The starting design is an antibody Fv modelled against a bacterial DUF1905 domain-containing protein. Every structure and outcome here is a computer prediction, and none is a laboratory measurement.

Target sequence: MRYNLRGKVWIYPGEAAWRFVNVSKQAARDIKENFGDSRRGFGSIPVTVKVGKTIWNTSIFPDSRSGTYLLPLKKEVRVEEGILAGKQLRYALTIRT

Starting design: VH: QVQLVQSGAELKKPGSSVKVSCKASGYTPFFQLINWVKQAPGQGLEWIGRIDLGSGTTHYNQDFKDKATLTVDKSTNTAYMELSSLRSEDTAVYYCARQFLRALYDWGQGTLVTVSS VL: DIQMTQSPSTLSASVGDRVTITCKASENIDDDLSWYQQKPGKAPKLLIYGASTLQTGVPSRFSGSGSGTDFTLTISSLQPDDFATYYCGQNYDEPITFGQGTKVEVK

The two are predicted to dock like this:
């Protein structure tokens, strides 16, 4: 299942300057309903992400505060694609089964 | 920074129970998953389970499902682990640890539970 | 359950030595492996997550490598502060499981 998404990039306080984007509420609801029963370690859901020309594998993590999932943005991808905190990010998310 | 402070050491008789607390301070938006880990004397680490401080949702290692009960008090930001029907093999240091992403980032100081007749 | 096997169980080394500790998973865990350091009477401390990413404040003499089933922790030049027990832990599937530990002690 592939999702074409947008979200504002933000900086997580307190850890190694991690950057995140929240999966939209609508997509998060659909993902939780269809894939949320996985017993993956730490409750994560494995995904493939595409931003611009960069494709990489990572996971999304449930965020009880927002009721959505967090997508971590690793430094290599941020540098390659010019991803900046406070800006909107367009990305494609594909659930890996 | 997040700190986890656990309750003090406990000396218990076989057949009794114990409740260990783990109070989180230095709140962050994503500090919600507390894991519990057992370390018997001279032994390695064994995962007991985790609890989401926000929802109270629990996941248990099957080996501990009938031994440990995890609860939360959201008003005090405190996780609890209760061990029932204590036996000598339950003697260990018990740690709480905050999960962030794919790792246990912050650990409590540990609580020694000694079960002795 | 995913079994994690560390080797060696005990390693005698001197300050300045290059120390290598291995961790093998019974099945593929991608890069979902962490390394922890524990000193006597203290809680474990996260050193490395995602197999190779150093936690903030961890000295650069520590490095991690591997993916799939075979992982390595390396200390390039052992320091007095590095005598401790080291654990690998997988965070791929529940239950979360740890290696048996490797004690690095003074030669």

Residues are numbered sequentially along each chain, and binder residues are marked VH or VL. In CDR-H3, VH Phe100 and Leu101 lie against an aromatic patch formed by the target's Tyr12, Trp18, Phe20 and Phe61. Nearby, VH Phe30 reaches target Trp10 and Leu70, and VL Tyr49 meets target Trp18. Both chains surround target Phe42, while salt bridges join VH Arg98 to target Glu15 and VL Asp93 to target Arg40. This design is the first incumbent, the best so far, on which the next candidate is built and against which it is judged.

The first candidate, VH Arg102His with VL Ile96Val, ranks better and becomes the incumbent. Histidine keeps the arginine's packing on target Phe42 and Phe61, but hydrogen-bonds to Ser44 instead of Ser59. A compact polar ring may suit this mix of aromatics and serines. The shorter valine loses steady contact with target Phe42, which VH Leu33 now touches. Either substitution could be responsible for the gain.

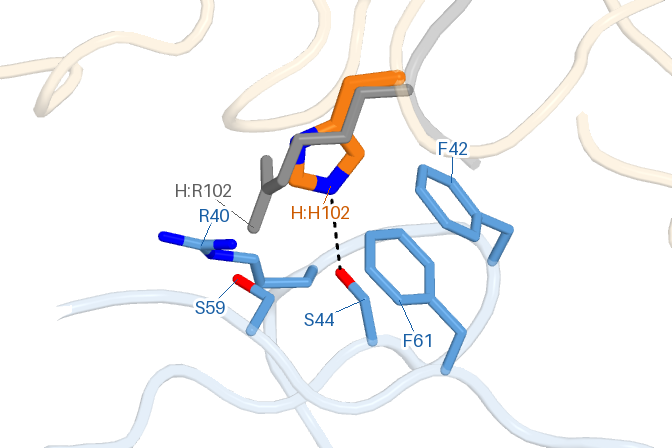
VH Arg102His with target Phe42, Ser44, Ser59 and Phe61, showing the old side chain in gray, the new in orange and target residues in blue. Throughout, dashed lines are the polar contacts of just the one model drawn; some don't hold up in repeat predictions, and the text doesn't count them.

Combining VH Leu101Gly, VL Tyr49His and VL Tyr92Trp is predicted to diminish binding sharply. The candidate cannot be placed reliably, so only the old contacts offer clues. Glycine removes a side chain that rests on target Trp18, Phe20 and Phe61, a plausible cost, while the tyrosines' contacts with target Trp18 and Arg40 are also at risk.

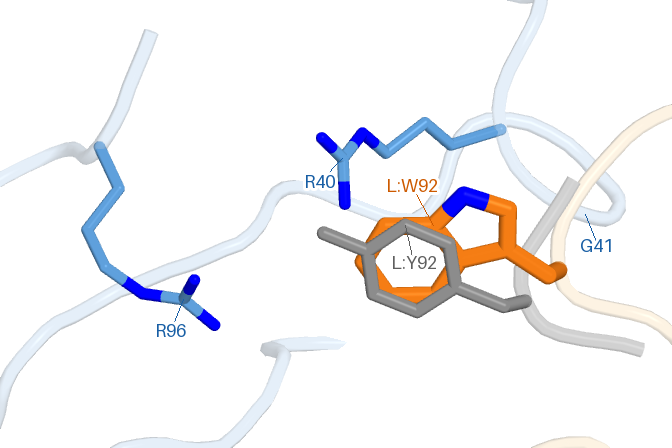
VL Tyr92Trp with target Arg40, Gly41 and Arg96.

With VH Phe31Tyr, VH Asp106Asn and VL Asp30Lys, the design ranks worse. In the incumbent, VH Phe31 packs on target Phe20, Phe61 and Leu70; tyrosine only grazes Phe61 and Pro62, perhaps because its hydroxyl is unwelcome among nonpolar groups. Lysine replaces a salt bridge to target Arg96 with a like charge. Asparagine removes a potential repulsion from target Glu15, but any benefit is outweighed.

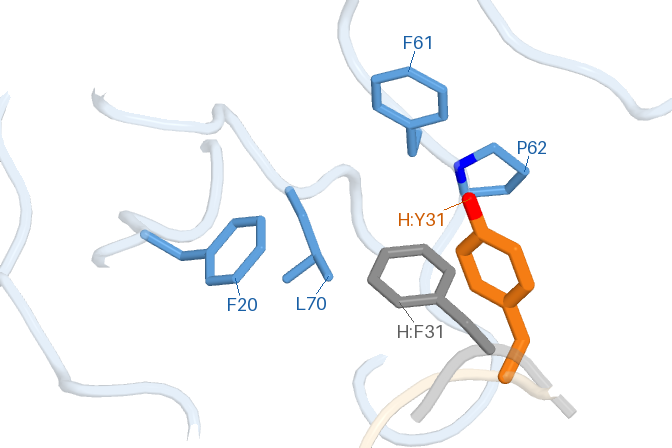
VH Phe31Tyr with target Phe20, Phe61, Pro62 and Leu70.

The next candidate carries VH Phe31Gln, VH Leu33Trp and VL Glu94Ile, and is predicted to destabilize the complex. Polar glutamine leaves the hydrophobic patch for target Pro62. Tryptophan packs on target Phe42, as leucine already does. Isoleucine cannot make the glutamate's hydrogen bond to the backbone of that residue, and only brushes target Arg39.

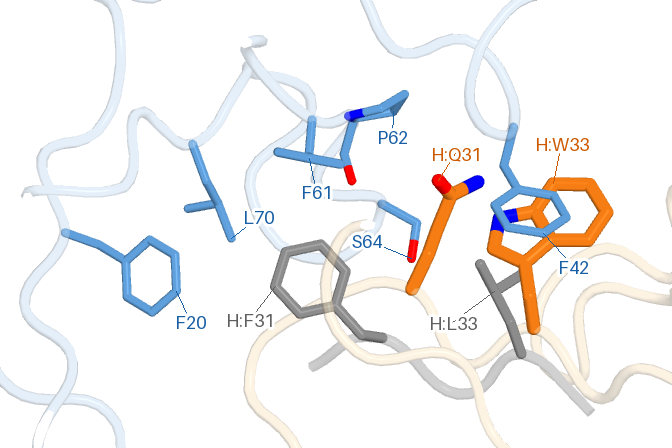
VH Phe31Gln and Leu33Trp with target Phe20, Phe42, Phe61, Pro62 and Leu70.

VL Asp30Gln together with VL Glu94Gln ranks worse. The salt bridge to target Arg96 becomes a neutral hydrogen bond, and VL Gln94 bonds to the backbone of target Gly41 instead of Phe42. Both positions stay in contact, so the loss of negative charge near the target's arginines may be what matters.

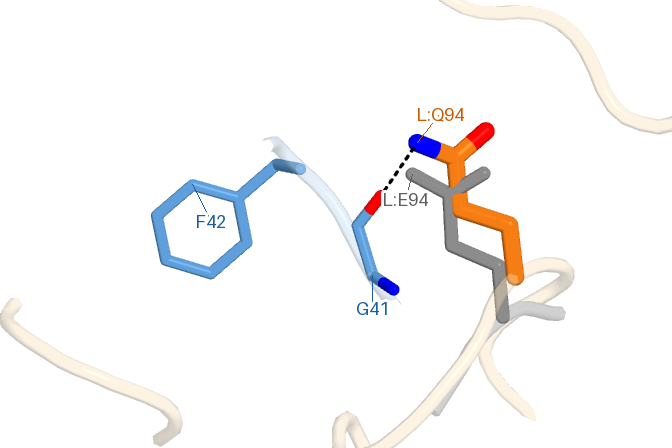
VL Glu94Gln with target Gly41 and Phe42.

Introducing VH Phe100Ile, VL Asp30Gln and VL Tyr49Arg is predicted to diminish binding. Phenylalanine spans target Tyr12, Trp18 and Phe20, whereas isoleucine scarcely reaches Trp18, suggesting that the flat ring is needed to cover this surface. The salt bridge to target Arg96 again becomes a hydrogen bond, while VL Arg49 keeps the packing on target Trp18.

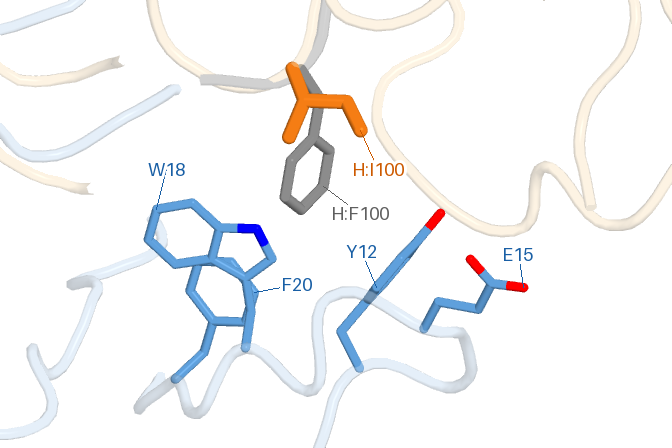
VH Phe100Ile with target Tyr12, Glu15, Trp18 and Phe20.

A candidate with VH Phe31Met, Gln99Leu and His102Gln ranks far worse. No dependable pose emerges, leaving the cause unclear. The replaced side chains cover target Phe20, Phe42, Phe61 and Leu70, and exchanging rings for flexible chains may loosen that packing.

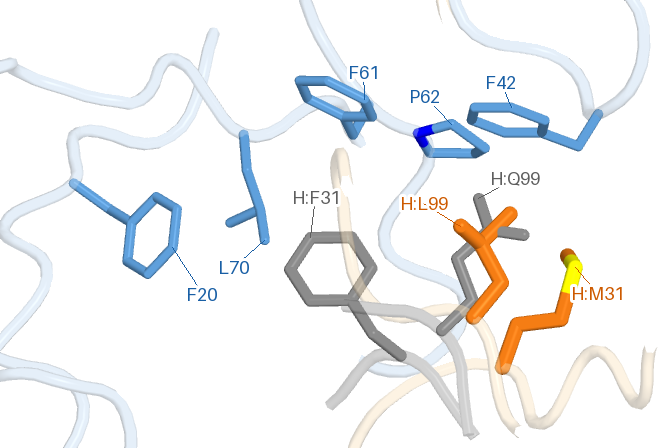
VH Phe31Met and Gln99Leu with target Phe20, Phe42, Phe61 and Leu70.

Changing CDR-H1 through VH Thr28Asp, Pro29Ser and Phe30Leu is predicted to boost binding, and this candidate becomes the incumbent. Where phenylalanine packs on target Trp10, Tyr12 and Asp63, leucine contacts Tyr12, Phe20, Arg65 and Leu70, taking over some of the packing of VH Phe31. The aspartate and serine only skim target Tyr12. A smaller hydrophobic side chain and release from proline's backbone constraint may let the loop settle differently, though their effects cannot be separated.

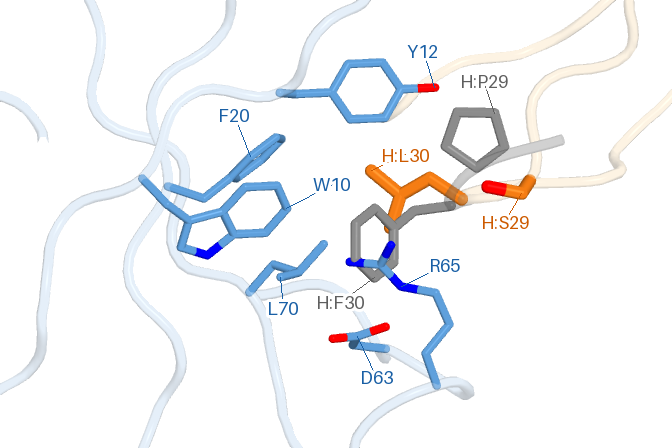
VH Phe30Leu and Pro29Ser with target Trp10, Tyr12, Phe20, Arg65 and Leu70.

VH Leu30Asp, VH Arg50Val and VL Tyr49Met together are predicted to destabilize the complex severely. The resulting pose is too uncertain to read. Aspartate would bring a charge into the largely nonpolar site that leucine occupies, which is probably costly, and the other substitutions alter side chains resting on target Phe42 and Trp18.

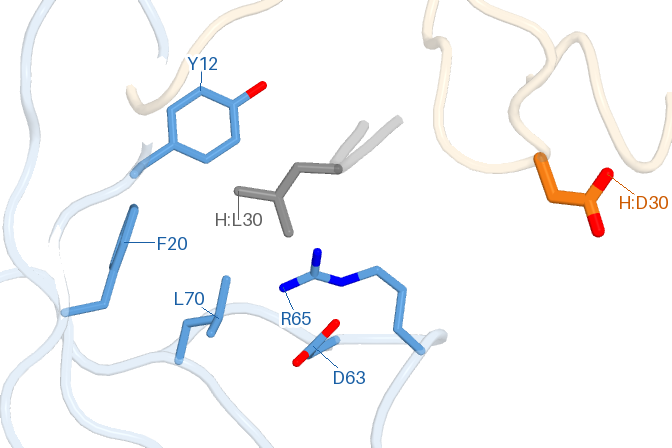
VH Leu30Asp, overlaid on the incumbent's pose, with target Tyr12, Phe20, Arg65 and Leu70.

The candidate bearing VH Ser29Arg, VL Asn28Arg and VL Tyr92Phe ranks about level with the incumbent, which stays. Both arginines replace marginal contacts and find no firm partner. Phenylalanine packs on target Arg40 just as tyrosine does, so the hydroxyl seems dispensable in this setting.

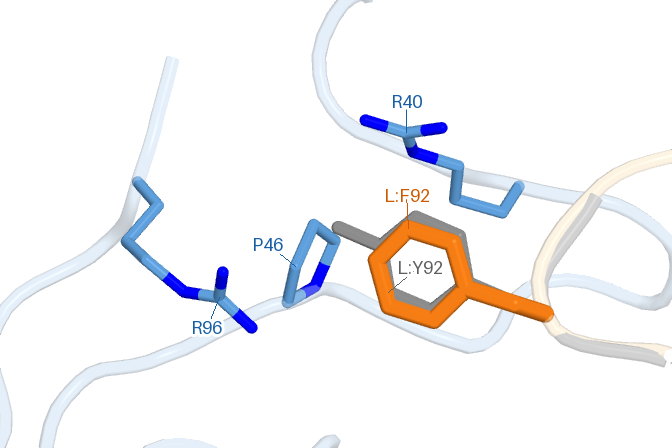
VL Tyr92Phe with target Arg40, Pro46 and Arg96.

VH Thr57Asp, VH Tyr105Ser and VL Glu94Gly are predicted to stabilize the complex, and all carry forward into a new incumbent. The local contacts do not explain why. VH position 57 has no steady contact either way, serine gives up a hydrogen bond to target Trp18, and glycine gives up packing on target Gly41. Elsewhere, VH Phe31 settles onto target Tyr12, Phe20 and Leu70, as other contacts with Phe20 and Phe61 lapse, so the benefit may be indirect.

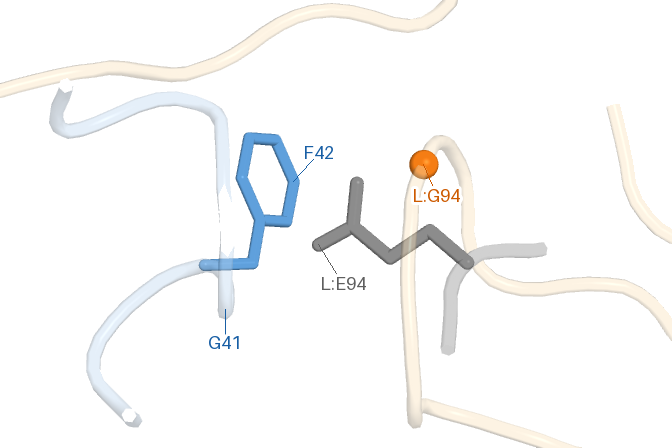
VL Glu94Gly with target Gly41 and Phe42.

With VH Ser29Gly, VH Leu101Phe and VL Tyr92Phe, the candidate ranks worse. Glycine trades packing on target Arg65 for a backbone hydrogen bond, and VL Phe92 leaves the tyrosine's place on target Pro46, only grazing Arg40. VH Phe101 keeps leucine's partners and adds target Pro72, a reminder that more contact need not mean a better fit.

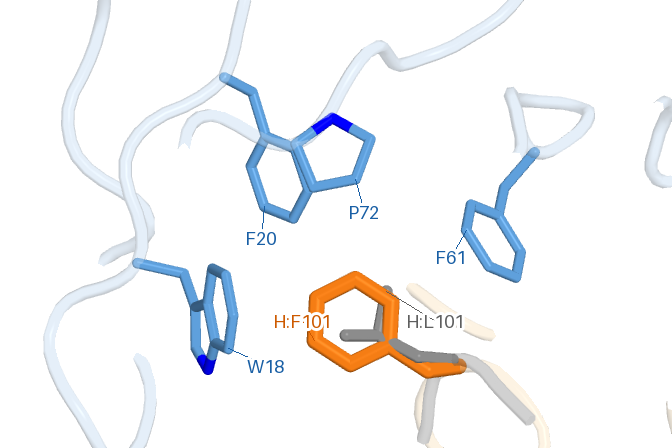
VH Leu101Phe with target Trp18, Phe20, Phe61 and Pro72.

Pairing VH Phe100Tyr with VH Leu101Phe is predicted to diminish binding greatly. Tyrosine hydrogen-bonds to the backbone of target Glu15 but loses the packing on Trp18, while VH Phe101 again reaches target Pro72. In CDR-H1, VH Leu30 loses target Trp10 and VH Phe31 loses target Leu70. The added bulk may be displacing neighboring side chains.

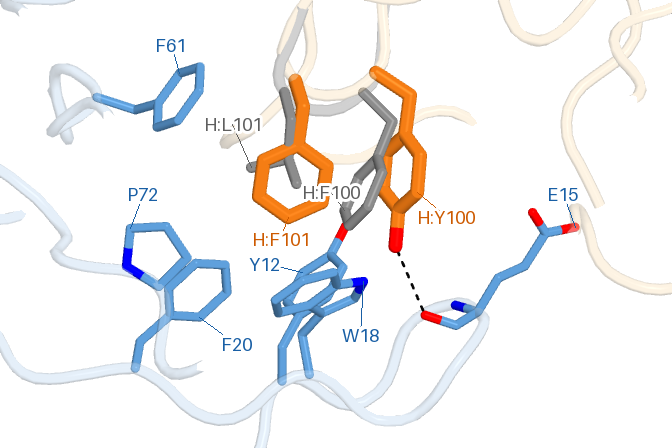
VH Phe100Tyr and Leu101Phe with target Tyr12, Glu15, Trp18, Phe20, Phe61 and Pro72.

VH Phe31Leu plus VH Leu101Ile ranks much worse. The new leucine withdraws from target Tyr12, Phe20 and Leu70, barely reaching Pro62. Isoleucine, which branches closer to the backbone, keeps target Phe20 and Phe61 but misses Trp18, and VH His102 loses its hydrogen bond to target Ser44. Shape appears to matter even when hydrophobic character is preserved.

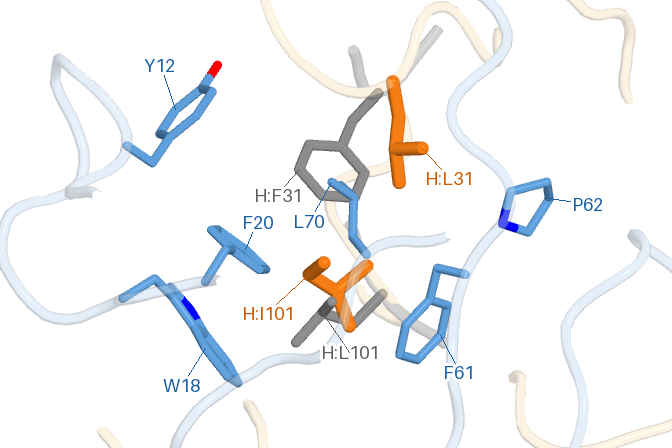
VH Phe31Leu and Leu101Ile with target Tyr12, Trp18, Phe20, Phe61 and Leu70.

VH Phe31Leu with VH Phe100Leu is predicted to destabilize the complex markedly. VH Leu31 makes only glancing contact with target Pro62 and Leu70. VH Leu100 retains target Tyr12 and Trp18 but loses Glu15, and VL Tyr49 loses its hydrogen bond to Trp18. The leucines seem too small to stand in for the rings.

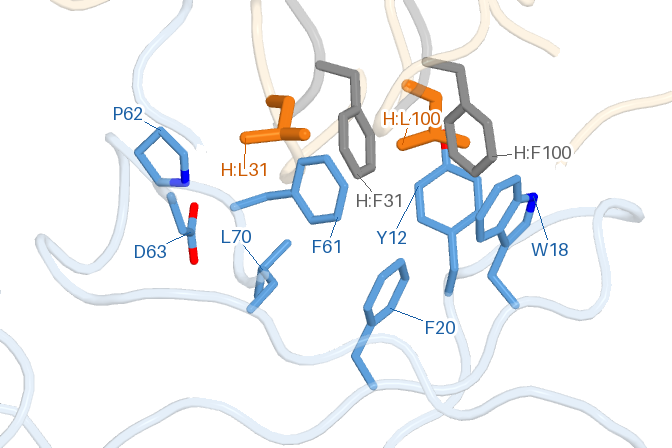
VH Phe31Leu and Phe100Leu with target Tyr12, Trp18, Phe20, Pro62 and Leu70.

The best design overall is the remaining incumbent, carrying VH Thr28Asp, Pro29Ser, Phe30Leu, Thr57Asp, Arg102His and Tyr105Ser, with VL Glu94Gly and Ile96Val. It ranks far better than the start, although its predicted interface is only moderately confident.

Final design: VH: QVQLVQSGAELKKPGSSVKVSCKASGYDSLFQLINWVKQAPGQGLEWIGRIDLGSGDTHYNQDFKDKATLTVDKSTNTAYMELSSLRSEDTAVYYCARQFLHALSDWGQGTLVTVSS VL: DIQMTQSPSTLSASVGDRVTITCKASENIDDDLSWYQQKPGKAPKLLIYGASTLQTGVPSRFSGSGSGTDFTLTISSLQPDDFATYYCGQNYDGPVTFGQGTKVEVK

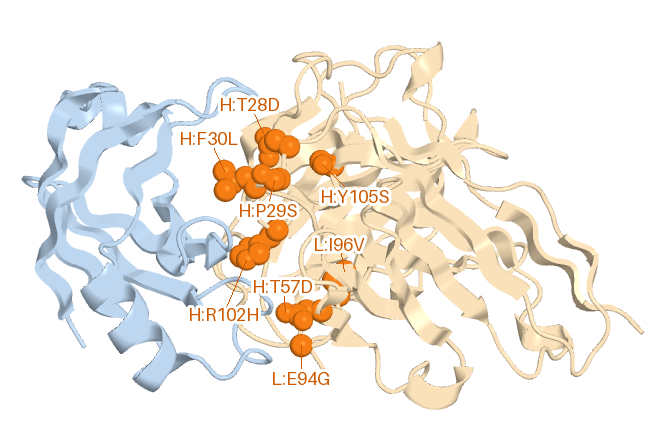
The whole final complex, with the target in pale blue, the binder in pale orange and side chains that differ from the start as orange spheres.

Because substitutions always come in groups, the preferences at single positions are inferences. The predictions favor closely fitted hydrophobic side chains over the target's Trp10, Tyr12, Trp18, Phe20, Phe61 and Leu70: phenylalanine at VH 31 and 100, and leucine at VH 30 and 101. Around this core they favor histidine at VH 102 beside target Ser44, tyrosine at VL 49 against target Trp18, and aspartate at VL 30 facing target Arg96. VH Arg98 remains paired with target Glu15, and VH Arg50 rests on target Phe42. The changes to avoid are adding charge or polar groups to the core, replacing its rings with aliphatic chains, resizing or rebranching VH Leu101, and removing the negative charge opposite target Arg96.